# Side-chain replacements in a minibinder against a HicB family protein

The target was a HicB family protein from Eubacteriales.

Target sequence: MKYVYPVIFTQTADCVLVDVPVLDIQTEGTDMADAISMARDSIGLKGITLEDQGLEIPKPTKDIKKESNFSSEGDSLVSFVDIDFSDYRRMIDNRTVRKNVTLPSWLNYKAEQANVNFSKILQDGLISYLGLEQHH

Starting minibinder sequence: MKMRPNLGPDFVIEKVWPAGGLRFRLAQNYINQDEWAIKISNPNKAAILEATGSPDAVLRELIEDLEEVREIFGLTDEDVEEIREKARELIQ

The two are predicted to dock like this:
């Protein structure tokens, strides 16, 4: 089932700010096309995160008059962004996941001096540890 | 400091401000809530700085990294001091 959320876009000199008041989302894109994509991605992620926490996803409202937190930053317009949360969940199940990790300072220094790709090294290490060397 | 153009969809922008000819955003990760970021940009380029713990932690990291910001964005001494003063105002 698709939902349609009102979204406030504010054009600034170097980006388009995004405000989705129903979901308390504040994000941005580099231009309008990117901002629409970021709005959809943020709505989708927020919604499935709430579901995973056992909370209801706030339903879209008919009321589109809400002031943006960003209205002083530039010219604003209101538009609508669609989302299917089931489709979004399927999509992110196949996407890479961001992880925050902590390293000893001496190790981080050496890694940075060698210009290592931390994500690649971590992924290769996990694949090896878990015995998952079969992939396309 | 990371050289990424955009914050991810898991970040919420808490504050936007200008300083030194640049635009700054302070953001918090709503999934990993001790993760904070500052995005710095002008029309031509952007950089992202991250810190763990608090909004003050990432603001202090910005102050400590100002020479790197100067190099990335080609800033004057006056620009750097404006950025420093504004960041200090936001701490506390």
């Amino acid at each position: 089932m698709k939902y349609v959320y009102p979204v406030i876009f504010t054009q600034t000199a170097d980006c388009v700010l995004v405000d989705v008041p129903v979901l308390d989302i504040q994000t941005e894109g580099t231009d309008m096309a990117d901002a629409i994509s970021m709005a959809r991605d943020s709505i989708g992620l927020k919604g499935i995160t709430l579901e995973d926490q056992g909370l209801e996803i706030p339903k879209p409202t008919k009321d589109i008059k809400k002031e943006s937190n960003f209205s002083s930053e530039g010219d604003s317009l209101v538009s609508f962004v669609d989302i299917d949360f089931s489709d979004y969940r399927r999509m992110i199940d196949n996407r890479t996941v961001r992880k925050n990790v902590t390293l000893p300072s001496w190790l981080n220094y050496k890694a940075e001096q060698a210009n290592v790709n931390f994500s690649k090294i971590l992924q290769d290490g996990l694949i090896s540890y878990l015995g998952l060397e079969q992939h396309h | 400091m990371k050289m990424r153009p955009n914050l991810g969809p898991d970040f919420v922008i808490e504050k936007v401000w200008p300083a030194g000819g640049l635009r700054f955003r302070l953001a918090q990760n709503y999934i990993n809530q001790d993760e904070w970021a500052i995005k710095i940009s002008n029309p031509n380029k952007a950089a992202i700085l991250e810190a763990t713990g608090s909004p003050d932690a990432v603001l202090r990291e910005l102050i400590e990294d100002l020479e790197e910001v100067r190099e990335i964005f080609g800033l004057t001494d006056e620009d750097v001091e404006e950025i420093r003063e504004k960041a200090r105002e936001l701490i506390q």

All structures and outcomes here were computed, so each verdict reflects a prediction about the interface rather than a measured affinity.

## Round 1: N6K

Binder Asn6, a loop residue hydrogen-bonded to target Asp34, was replaced with lysine. The replacement was expected to enhance affinity and entered the parent sequence, the best design so far and the basis for the next comparison. Lys6 formed a salt bridge with Asp34 and packed against Met38 in the same target helix. Its positive charge and longer aliphatic stem probably suited this pairing of an acidic and a nonpolar residue.

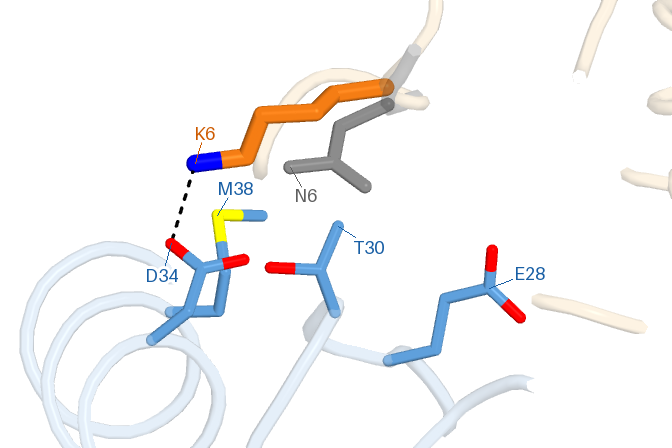
N6K, with the old side chain in gray, the new one in orange, and target Glu28, Thr30, Asp34 and Met38 in blue. Here and below, any dashes link polar atoms that lie close in one sampled model; a bond that most other predictions lack is treated as absent in the text.

## Round 2: I13H

Histidine replaced Ile13 in the binder's first strand, which shared a backbone hydrogen bond with target Gln26 and packed against Gln26, Thr27, Glu28 and Phe70. A large reduction in affinity was expected. The variant could not be placed reliably on the target, suggesting that a polar ring was a poor substitute for branched, nonpolar packing where the two strands paired.

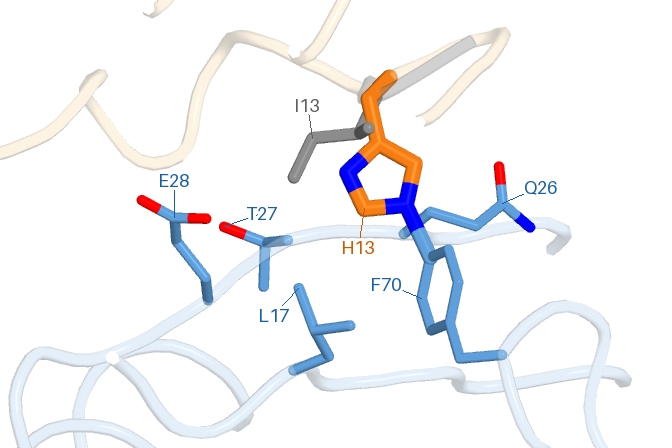
I13H with target Leu17, Gln26, Thr27, Glu28 and Phe70.

## Round 3: P43L

Pro43, in a binder loop resting against target Asp14, became leucine. This was expected to reduce affinity sharply, and no dependable binding arrangement emerged. Proline's compact, rigid ring may have shaped the loop to fit the target.

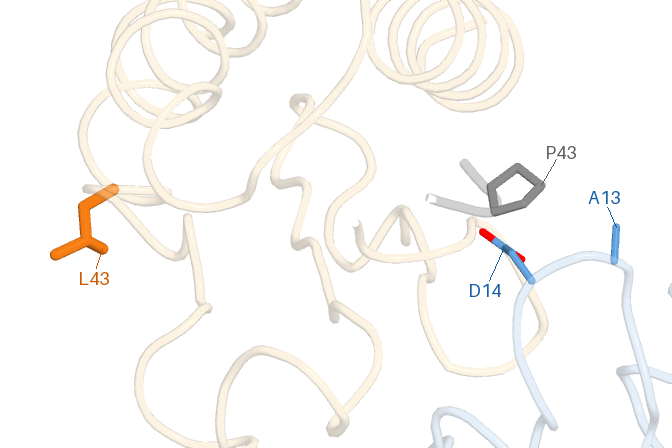
P43L laid onto the parent's pose, beside target Ala13 and Asp14.

## Round 4: V12A

Val12, which packed against target Gln26 from the binder's first strand, was shortened to alanine. Expected affinity was about the same, and the parent sequence kept valine. Ala12 only grazed Gln26, and binder Tyr30 lost contact with target Thr49, so valine's packing appeared to contribute little.

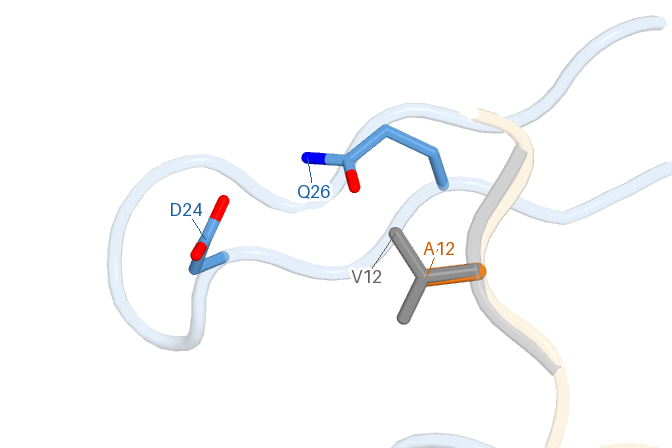
V12A with target Asp24 and Gln26.

## Round 5: V16K

Lysine replaced binder Val16, a first-strand residue lying against target Phe70 and Glu73. The change was expected to reduce affinity greatly. Despite the possibility of pairing with Glu73, Lys16 found no lasting partner. The binder shifted, separating its Pro9 from target Leu45 and removing Ile13's packing against target Gln26 and Glu28. A small nonpolar residue probably fitted beside Phe70 better than a long, charged one.

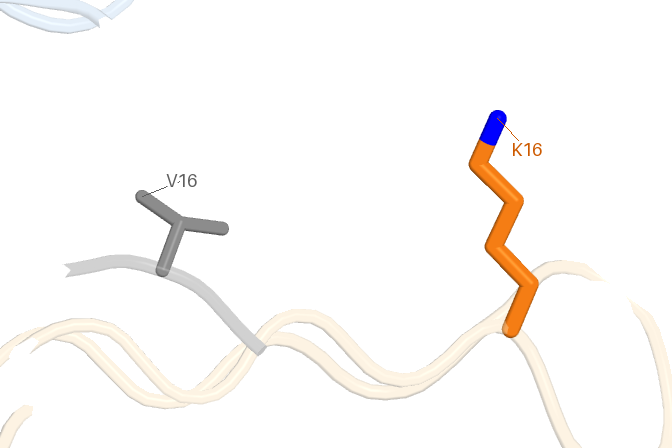
V16K, with the old binder laid onto the new pose and no target residue close enough to draw.

## Round 6: P9Y

Binder Pro9, a loop residue set against Asp41, Ser42 and Leu45 of the target helix, became tyrosine. Affinity was expected to fall steeply. Tyr9 packed against target Met38, Asp41, Leu45 and Arg95, and hydrogen-bonded to Arg95 and, through its backbone, to Ser42. However, the binder moved: its Val12 left target Gln26, its Ile13 left Phe70, and its Tyr30 lost a hydrogen bond to Lys46. Accommodating the large ring apparently cost more than the local contacts returned.

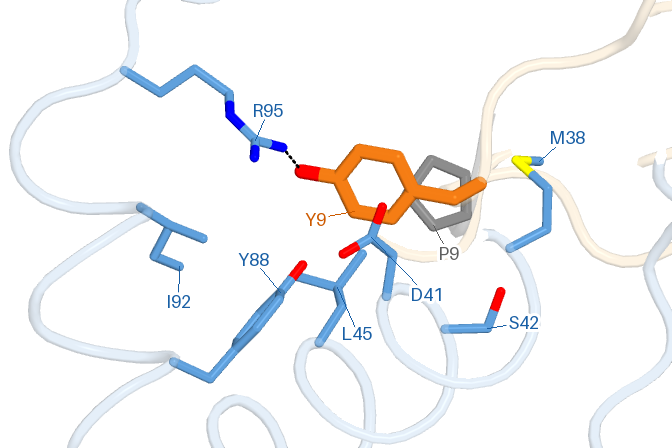
P9Y with target residues including Met38, Asp41, Ser42, Leu45 and Arg95.

## Round 7: F11L

Phe11, in the binder's first strand and only marginally in contact with target Gln26, was replaced with leucine. No appreciable change in affinity was expected, and the parent sequence was retained. Leu11 was equally peripheral, which probably explained the tolerance.

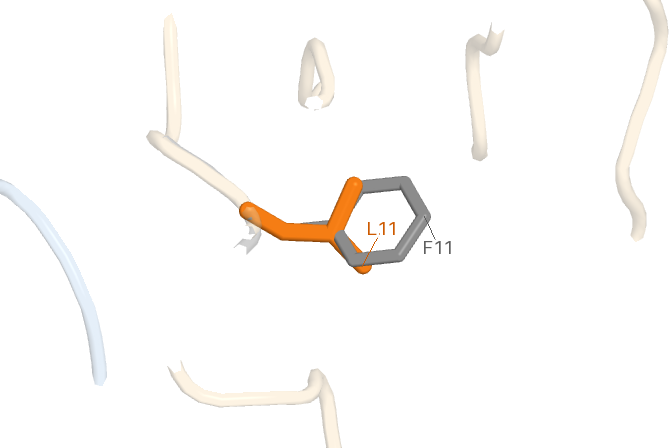
F11L, with no target residue near enough to draw.

## Round 8: Y30F

Binder loop residue Tyr30 lay against target Leu45, Lys46 and Thr49 and hydrogen-bonded to the Lys46 backbone. Its replacement with phenylalanine, which removed the hydroxyl, was expected to enhance affinity and was carried forward.

Phe30 kept the packing against Leu45 and Lys46. Binder Pro9 gained contact with target Met38 and a backbone hydrogen bond to Ser42, and binder Asp10 reached Leu45. Meanwhile, binder Arg25 lost its salt bridge to target Asp14, and binder Lys39 its packing against target Glu28. With no hydroxyl to satisfy, the binder may have settled more comfortably along the helix.

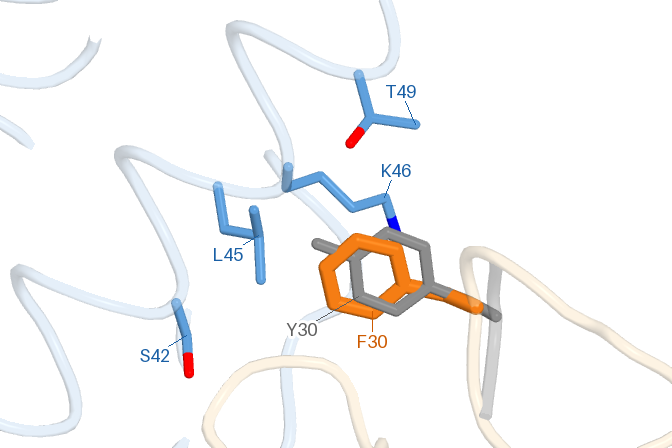
Y30F with target Ser42, Leu45, Lys46 and Thr49.

## Round 9: R23F

Phenylalanine replaced Arg23, which formed a salt bridge from the binder's second strand to target Asp14. This was expected to reduce affinity. Phe23 packed against target Ala13 and Asp14, and gains elsewhere included a restored bridge from binder Arg25 to Asp14. These apparently did not make up for removing a positive charge beside the acidic loop residue.

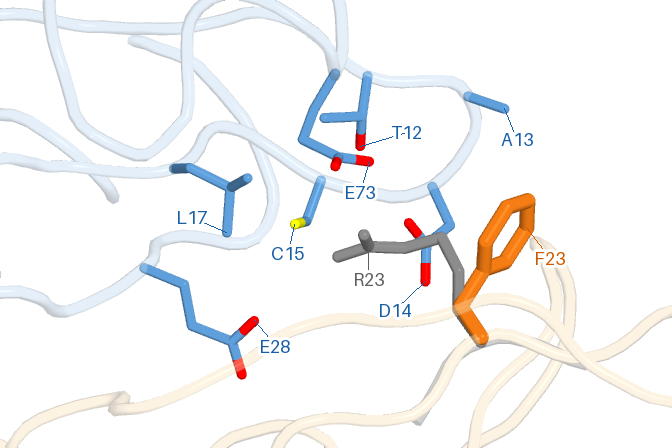
R23F with target residues including Thr12, Ala13, Asp14 and Glu73.

## Round 10: K39Q

Lys39, in the binder's third strand and salt-bridged to target Glu28, became glutamine. The expected result was a large reduction in affinity. Gln39 still hydrogen-bonded to Glu28, but binder Asp10 and Ile31 lost contact with target Leu45. A neutral hydrogen bond seemed unable to replace the charge pair, even with added contacts from binder Arg25.

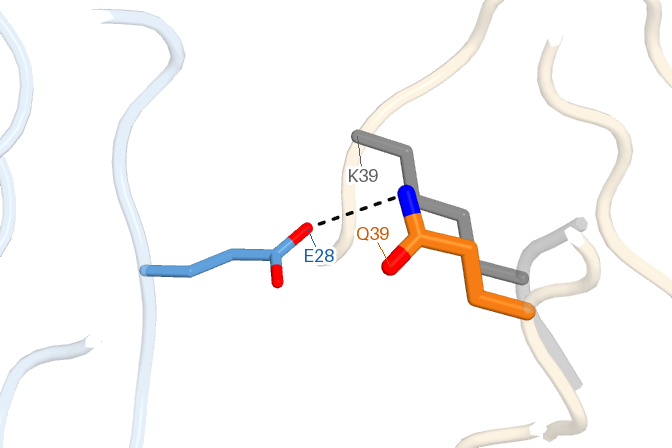
K39Q with target Glu28.

## Round 11: F30H

Binder Phe30, lying against target Leu45 and Lys46, was exchanged for histidine. The replacement was expected to reduce affinity severely, and the complex could not be modelled with confidence. Together with the tyrosine comparison, this suggested that the helix surface preferred the least polar of the three rings.

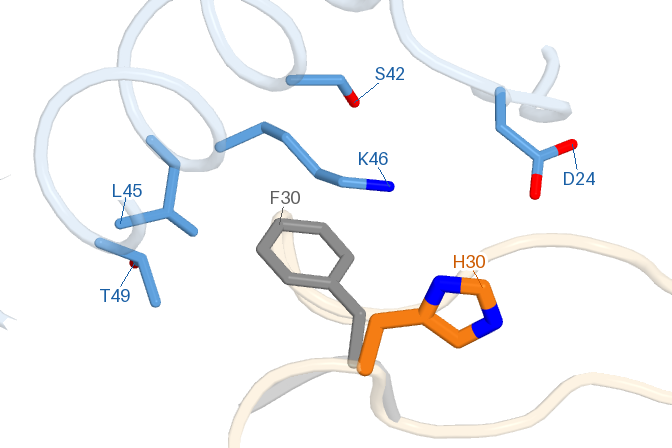
F30H laid onto the parent's pose, with target residues including Leu45, Lys46 and Thr49.

## Round 12: I31Y

Tyrosine replaced binder Ile31, a loop residue touching target Leu45. Much lower affinity was expected. Tyr31 packed against target Leu45 and Thr49 and hydrogen-bonded to the backbone of Leu45 and Lys46, but binder Asp10 and Phe30 both lost their contact with Leu45. The larger residue may have crowded out more useful packing.

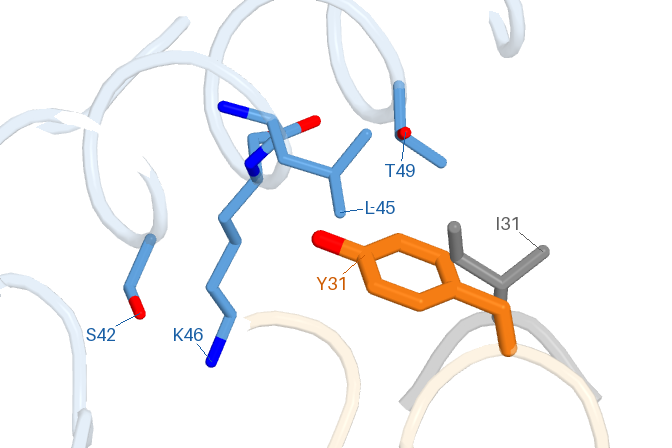
I31Y with target Ser42, Leu45, Lys46 and Thr49.

## Round 13: P9R

Binder Pro9, now touching target Met38, Asp41 and Ser42 and hydrogen-bonded through its backbone to Ser42, became arginine. This was expected to reduce affinity greatly, and no reliable pose was found. As with tyrosine, added bulk and the loss of proline's rigidity probably disturbed the fit, despite the acidic Asp41 nearby.

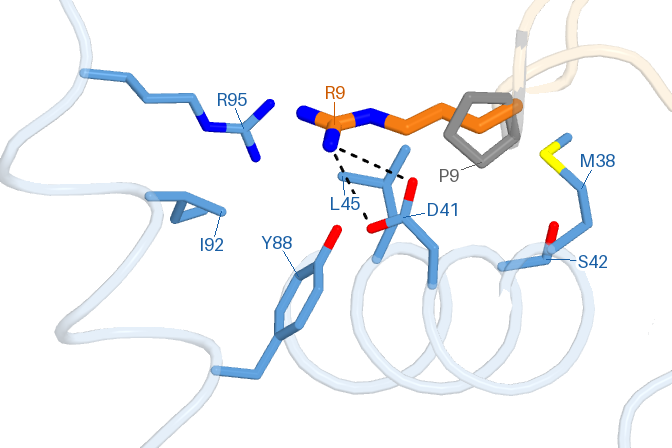
P9R with target residues including Met38, Asp41, Ser42 and Arg95.

## Round 14: V12M

Methionine replaced binder Val12, whose contact was with target Gln26. An enhancement in affinity was expected, and the replacement joined the parent sequence. Met12 reached both Ile25 and Gln26 on the target strand. Binder Val16 and Phe30 gained contacts with target Glu73 and Thr49, respectively, while binder Asp10 left Leu45. The long, flexible side chain probably supplied nonpolar packing beyond the reach of valine or alanine.

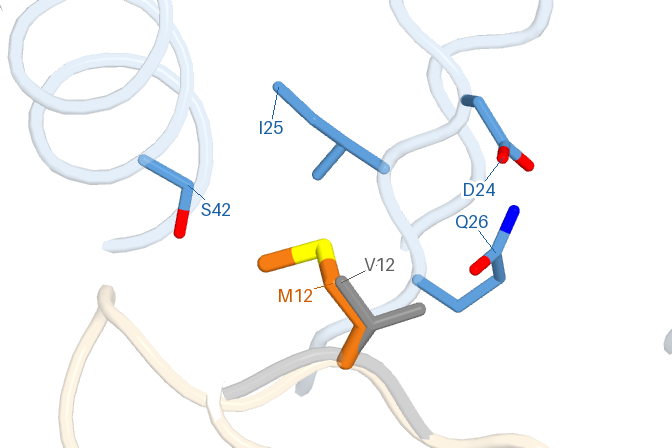
V12M with target Asp24, Ile25, Gln26 and Ser42.

## Round 15: R25H

Arg25, which formed a salt bridge from the binder's second strand to target Glu28, became histidine. The change was expected to enhance affinity and was kept. His25 hydrogen-bonded to Glu28 and packed against target Leu17, while binder Lys6 gained packing against target Glu28, Thr30 and Asp34. Because binder Lys39 still paired with Glu28, a compact polar ring may have been more useful here than another positive charge.

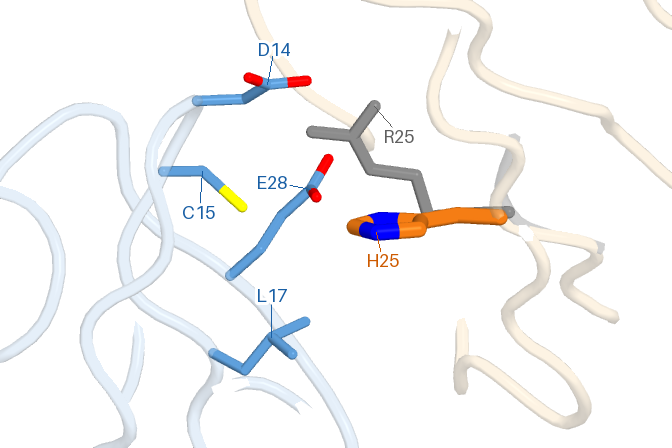
R25H with target Asp14, Cys15, Leu17 and Glu28.

## Round 16: K6Q

Glutamine replaced binder Lys6, which packed against target Glu28, Thr30, Asp34 and Met38 and formed a salt bridge with Asp34. Affinity was expected to decline. Gln6 retained only packing against Thr30 and a hydrogen bond to Asp34. Both neutral amides tried here thus fell short of lysine, consistent with a benefit from its charge and reach.

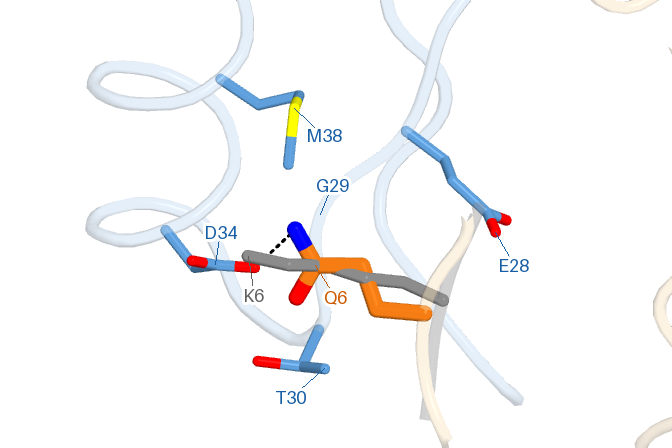
K6Q with target Glu28, Gly29, Thr30, Asp34 and Met38.

## Round 17: M12W

Binder Met12, in contact with target Ile25 and Gln26, became tryptophan. This replacement was expected to reduce affinity. Trp12 scarcely met Gln26 and no longer packed against Ile25, and binder Phe30 lost contact with target Thr49. Methionine's advantage therefore seemed to lie in flexible reach rather than size alone.

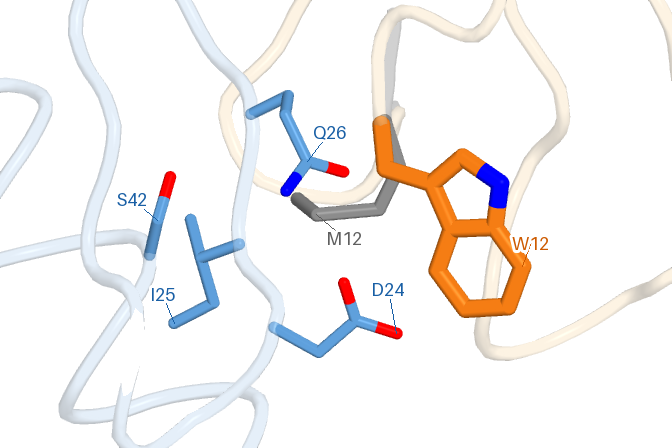
M12W with target Asp24, Ile25, Gln26 and Ser42.

## The design carrying N6K, V12M, R25H and Y30F

The best design combined these four replacements. Together they were expected to enhance affinity greatly over the starting sequence, and the interface was predicted with confidence.

Final sequence: MKMRPKLGPDFMIEKVWPAGGLRFHLAQNFINQDEWAIKISNPNKAAILEATGSPDAVLRELIEDLEEVREIFGLTDEDVEEIREKARELIQ

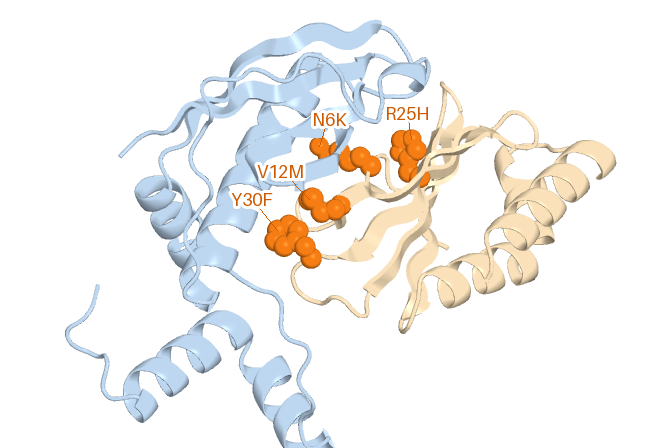
The final complex, with the target in pale blue, the binder in pale orange, and side chains that differ from the start as orange spheres.

## What the predictions favored

Along the target strand from Ile25 to Glu28, and beside Phe70 and Glu73, the predictions favored a paired binder strand with nonpolar side chains: flexible Met12, branched Ile13 and small Val16. Binder position 11 accepted either phenylalanine or leucine. Against the target helix, they favored compact Pro9 and hydrophobic Phe30 and Ile31 on the binder, while binder Pro43 suited the target loop at Ala13 and Asp14.

The target's acidic residues were best met by binder Lys6 at Asp34, Lys39 at Glu28, and Arg23 near Asp14 and Glu73. Binder position 25 did better with histidine, which combined hydrogen bonding with packing, than with arginine.

The changes to avoid in the binder were bulky residues at position 9, large rings at 12 or 31, polar or charged side chains at 13, 16 or 30, leucine at 43, and loss of charge at 6, 23 or 39. Extra local contacts at positions 9 and 31 brought no predicted benefit when established packing was lost around them.